# Mutating a nanobody against a DUF2288 protein

The target is a DUF2288 domain-containing protein from Gammaproteobacteria.

Target sequence: MEEALSLRDRLNLETARIGWHELERYFAGGKVIHVDAALDLVEVATTIAEDNTHRLQQWLHAKQVAQLRDETAIGWANHHPDNLWAVVVAPWVLVQERLSP

Starting nanobody, numbered sequentially along the chain: QVQLQESGGGLVQPGGSLRLSCAASGFTFSTEAMYWVRQAPEKGLEWVSTILKNGRITYYADSVKGRFTVSRDNAKNTLYLQMNSLKPEDAAQYYCAKEMLLRSGDGYGYRGQGTQVTVSS

All structures and binding changes here come from a model's predictions of each variant's interface, and none is measured.

## Design 1: L101→S

What happens when serine replaces L101 in the binder's CDR3 loop?

Prediction: L101→S is predicted to be tolerated, and the starting nanobody remains the parent sequence. Leucine rests against target A66, whereas the small, polar serine only grazes target W92. Its neighbors may make up the loss: binder M100 gains contact with target G30 and a backbone hydrogen bond to target Q67, while binder L102 reaches target I33.

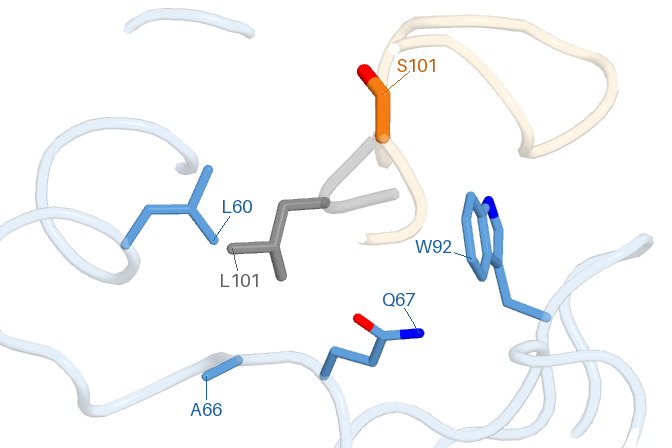
L101→S near target L60, A66, Q67 and W92, with the old side chain gray, the new one orange and target residues blue. Throughout, dashed lines are the polar contacts of just the one model drawn; the description keeps to bonds found in a majority of the models.

## Design 2: M100→P

How does the binder respond to proline in place of M100 in CDR3?

Prediction: The model treats M100→P as tolerated, so the parent sequence stays. Methionine and proline both make only glancing contact with target W92, and binder L102 again picks up target I33. Proline restricts the backbone, but the loop appears to accommodate it, and in this parent the methionine has little packing to lose.

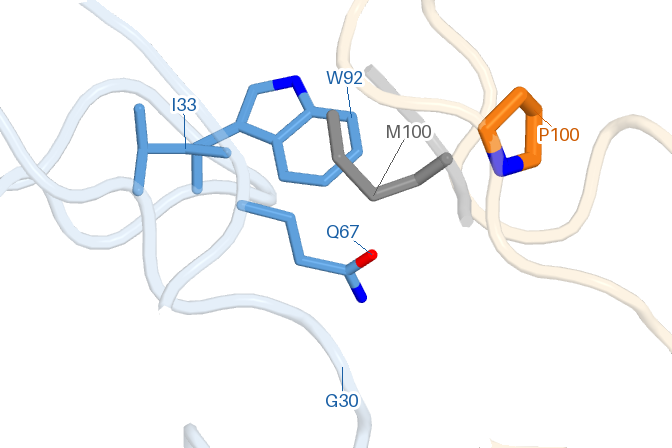
M100→P with target G30, I33, Q67 and W92.

## Design 3: G107→R

What follows if CDR3 residue G107 becomes arginine?

Prediction: G107→R is predicted to be severely damaging and is dropped. The glycine lies just within reach of target K31 and W92. With arginine, the model cannot place the binder reliably, so there are no new contacts to interpret. A long, positive side chain may crowd this spot or be repelled by the target's lysine.

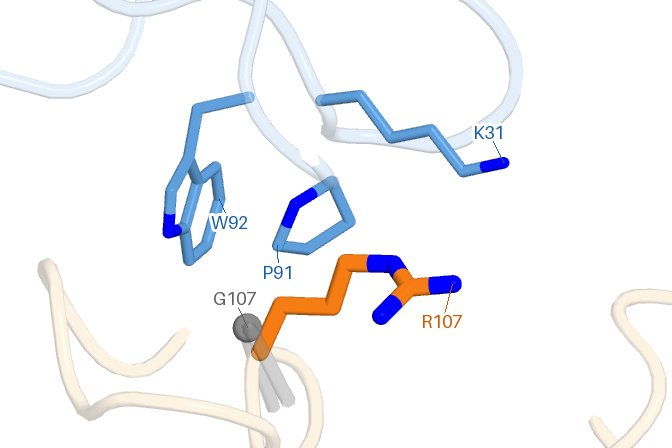
G107→R beside target K31, P91 and W92.

## Design 4: T50→E

In CDR2, what is the effect of exchanging T50 for glutamate?

Prediction: A strongly damaging effect is expected from T50→E, and the parent sequence is unchanged. Threonine forms a hydrogen bond to the backbone of target A28, while the variant has no dependable binding arrangement. Glutamate is probably too long for so close an approach, and burying its charge would also be costly.

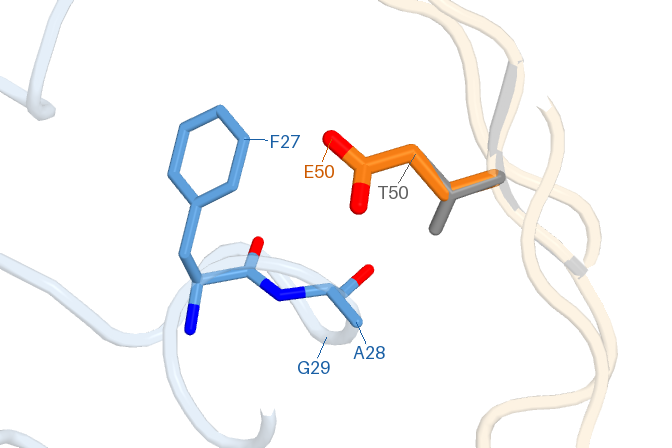
T50→E, laid onto the parent's pose, near target F27, A28 and G29.

## Design 5: G107→P

How does proline compare with glycine at position 107 of CDR3?

Prediction: G107→P is predicted to be advantageous, and this design becomes the parent sequence. Where glycine only brushes target K31 and W92, proline packs against target P91 and W92. Binder L102 also gains target I33, although binder Y108 loses its contact with target K31. Unlike arginine, proline offers a compact, uncharged ring, which plausibly suits the target's two ring-shaped side chains and may also steady the loop.

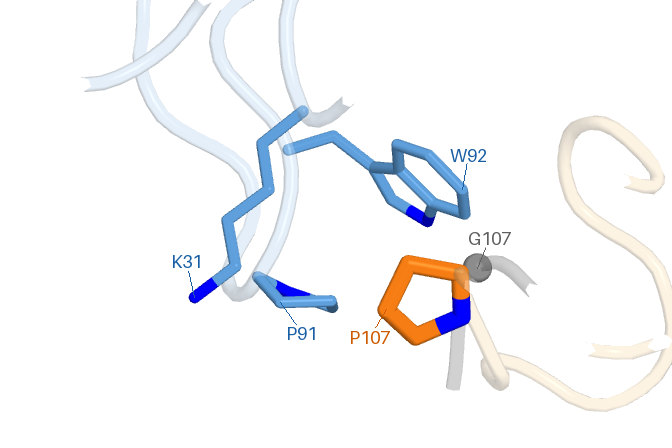
G107→P alongside target K31, P91 and W92.

## Design 6: T50→Y

What does tyrosine do in place of the binder's T50?

Prediction: T50→Y comes out as highly damaging in the model, so threonine stays. The parent's hydrogen bond to the backbone of target A28 gives way to a complex too uncertain to interpret. Since neutral tyrosine and charged glutamate both fare badly, excess size is a likelier shared cause than charge.

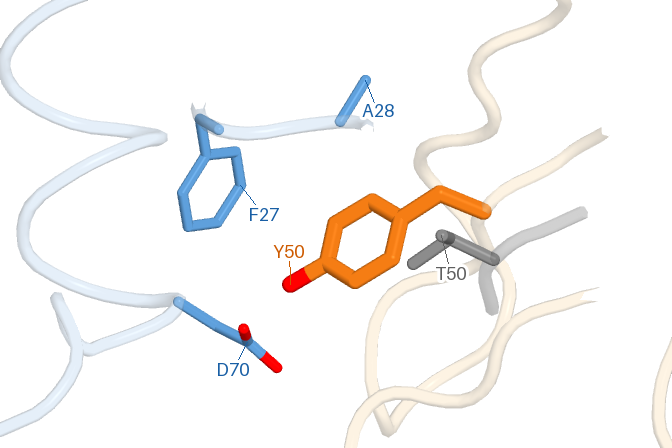
T50→Y with target F27, A28 and D70.

## Design 7: K53→L

Suppose K53 in CDR2 becomes leucine: how does the design fare?

Prediction: K53→L is predicted to be very damaging and is not kept. Although the lysine sits near the like charge of target R69, it forms a salt bridge with target E71, lies against target D70 and makes a backbone hydrogen bond to that aspartate. The leucine variant cannot be positioned with confidence. Losing the charge pair, and bringing a nonpolar group up to two acidic residues, probably accounts for the result.

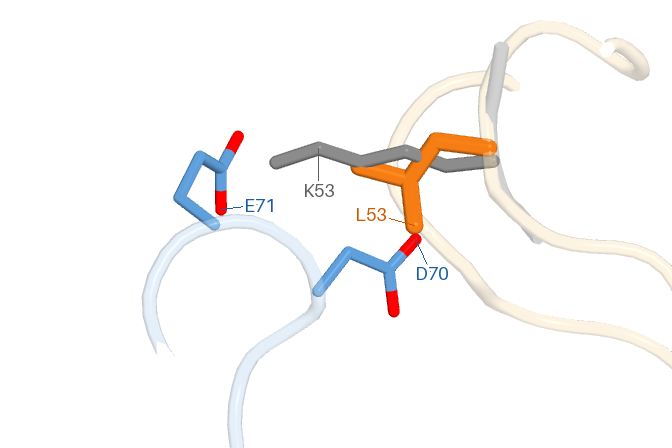
K53→L, superimposed on the parent's pose, beside target D70 and E71.

## Design 8: L101→Y

What changes when tyrosine takes over from L101 in CDR3?

Prediction: L101→Y is expected to be tolerated, leaving the parent sequence as it is. In this parent, leucine contacts target I33, L60, A66 and W92, whereas tyrosine merely skims W92. Among other shifts, binder M100 gains target G30 and W92, framework W47 gains a hydrogen bond to the backbone of target A28, and binder E99 loses target Q67. As with serine, contacts elsewhere seem to compensate.

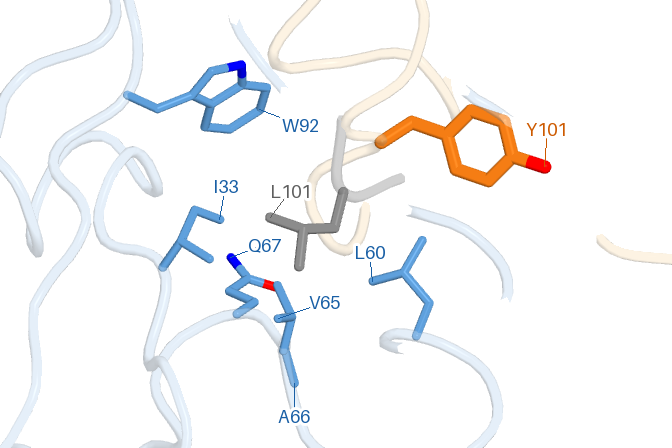
L101→Y among target I33, L60, V65, A66, Q67 and W92.

## Design 9: R103→L

How does swapping CDR3 residue R103 for leucine affect the design?

Prediction: The model finds R103→L advantageous, and it joins P107 in the parent sequence. Arginine has no consistent partner, but leucine settles against T53, L56, Q57 and L60 along a target helix. Covering this partly hydrophobic face with a nonpolar side chain is the likely benefit. Nearby, binder M100 gains target G30, Q67 and W92, as binder E99 lets go of Q67.

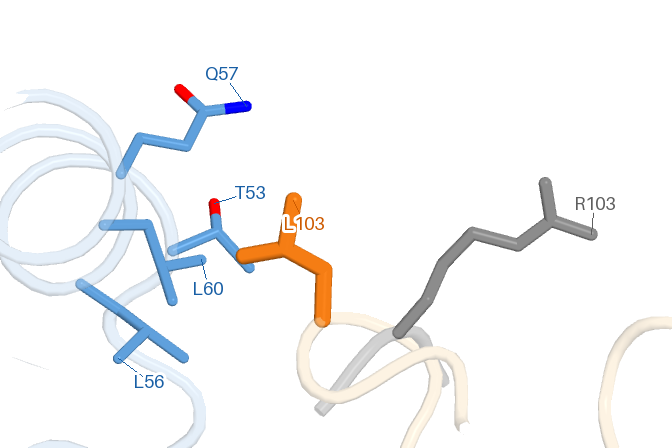
R103→L next to target T53, L56, Q57 and L60.

## Design 10: Y35→I

In CDR1, what comes of replacing Y35 with isoleucine?

Prediction: Y35→I is predicted to be severely damaging, so tyrosine is retained. The tyrosine lies over target G29 and G30 and hydrogen-bonds to target Q67. Isoleucine hardly reaches the glycines and cannot make that bond. Glycines leave the backbone exposed, and a flat aromatic ring probably covers such a surface better than a shorter, branched side chain.

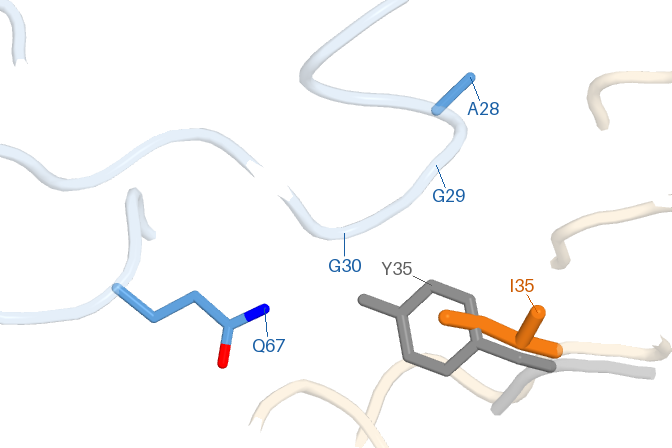
Y35→I near target A28, G29, G30 and Q67.

## Design 11: L102→I

What happens when L102 in CDR3 becomes its isomer, isoleucine?

Prediction: An advantageous effect is computed for L102→I, which is carried forward. Both side chains touch target I33 and L56, but isoleucine trades target W92 for L60 and A66. Branching closer to the backbone may fit this hydrophobic patch better. Binder M100 also gains a backbone hydrogen bond to target Q67, which could contribute, though it loses target G30 and binder Y35 loses target G29.

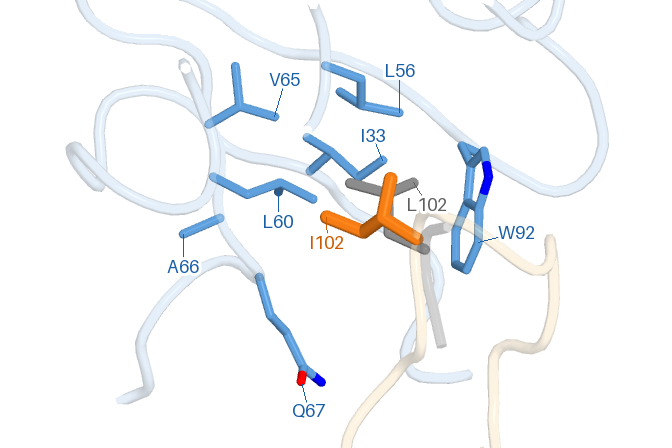
L102→I with target I33, L56, L60, V65, A66, Q67 and W92.

## Design 12: T50→M

How does methionine behave at position 50 of CDR2?

Prediction: T50→M is predicted to be damaging, and the parent sequence keeps threonine. Methionine leans on target F27 and A28 but gives up the hydrogen bond to the A28 backbone, and binder M100 loses contact with target I33. Being flexible and uncharged may explain why it costs less than glutamate or tyrosine, yet its packing apparently cannot replace threonine's short polar link.

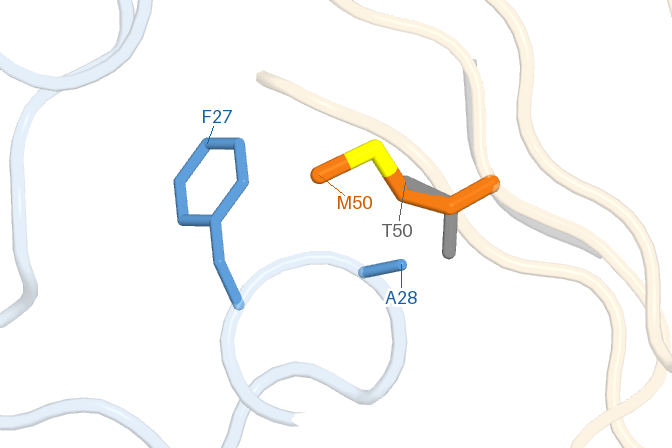
T50→M beside target F27 and A28.

## Design 13: Y59→L

What is the result of putting leucine in place of Y59 in CDR2?

Prediction: According to the model, Y59→L is highly damaging, and it is set aside. Tyrosine hydrogen-bonds to target E24 and spreads across E24, F27 and A28 on a target helix. No trustworthy complex emerges with leucine. It lacks both the hydroxyl and the broad ring, and either loss could be responsible.

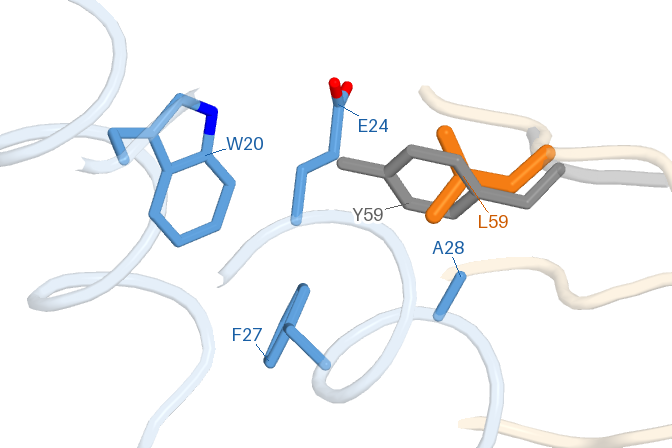
Y59→L near target W20, E24, F27 and A28.

## Design 14: A33→R

How does the design respond when the binder's A33, in CDR1, becomes arginine?

Prediction: A33→R is predicted to be advantageous and enters the parent sequence. Alanine scarcely meets target D70. Arginine forms a salt bridge with it, hydrogen-bonds to the backbone of target L68 and lies along target F27 and Q67. Its reach and positive charge seem well matched to this site, enough to outweigh the loss of the hydrogen bond between binder Y35 and target Q67.

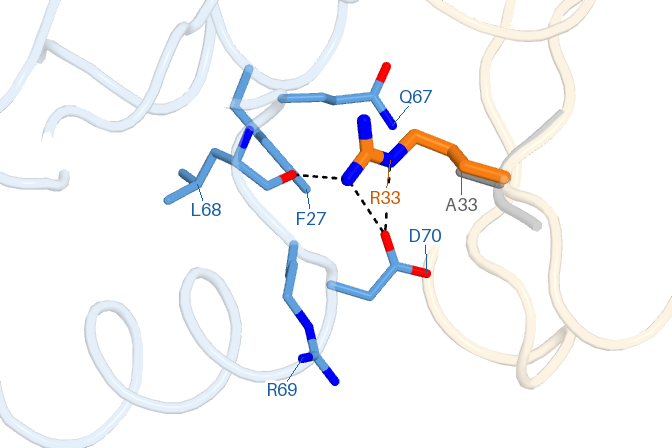
A33→R among target F27, Q67, L68, R69 and D70.

## Design 15: L101→N

What does asparagine do at position 101 of CDR3?

Prediction: L101→N is modelled as tolerated, and the parent sequence keeps leucine. By now the leucine only grazes target W92, and asparagine does the same. Binder I102 and P107 gain contacts with target L56 and P91, respectively, while binder M100 loses target K31. Together with serine and tyrosine, this suggests that side-chain identity matters little here.

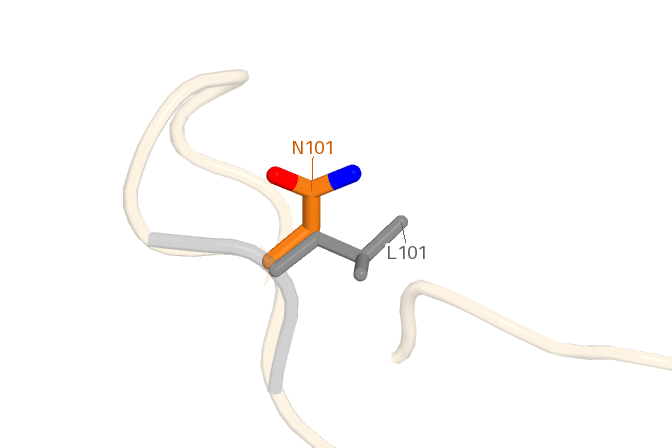
L101→N, with no target residue close enough to be drawn.

## Design 16: Y35→F

What follows when Y35 in CDR1 becomes phenylalanine?

Prediction: Y35→F is predicted to be tolerated, with no clear gain, so the parent sequence stands. Both rings rest on target G30. Set beside the isoleucine result, this points to the aromatic ring as the important feature. However, tyrosine has already lost its hydrogen bond to target Q67 in this parent, so the hydroxyl could matter more in the earlier ones.

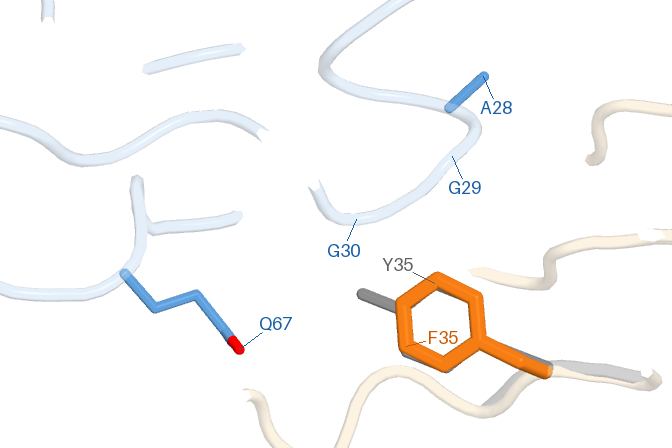
Y35→F with target A28, G29, G30 and Q67.

## The resulting nanobody

The best design of the series combines A33→R, L102→I, R103→L and G107→P. It is predicted to bind far better than the starting nanobody, and its interface is modelled with confidence.

Final sequence: QVQLQESGGGLVQPGGSLRLSCAASGFTFSTERMYWVRQAPEKGLEWVSTILKNGRITYYADSVKGRFTVSRDNAKNTLYLQMNSLKPEDAAQYYCAKEMLILSGDPYGYRGQGTQVTVSS

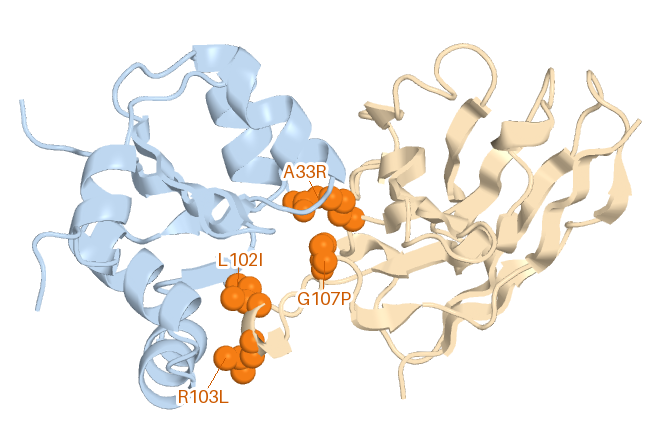
The whole final complex, with the target pale blue, the binder pale orange and the side chains that differ from the start as orange spheres.

## What this target wants from a binder

In CDR3, the predictions favor nonpolar side chains of the appropriate shape: isoleucine at 102 against target I33, L60 and A66, leucine at 103 along the target helix from T53 to L60, and proline at 107 beside target W92. Binder position 101 accepts varied residues. Binder M100 ends up well packed, so its early tolerance of proline may not carry over.

Around target E24 to G30, they favor aromatic rings and hydrogen bonds: tyrosine at binder position 59, tyrosine or phenylalanine at 35, and the small, polar threonine at 50. Binder W47 and Y108 also bond to the target backbone here, though neither is varied. At the acidic target pair D70 and E71, the preference is for positive partners, supplied by binder R33 and K53.

The binder changes predicted to weaken binding, and so the ones to avoid, are longer or bulkier side chains at 50, aliphatic replacements for the rings at 35 and 59, a nonpolar residue such as leucine at 53, and arginine at 107.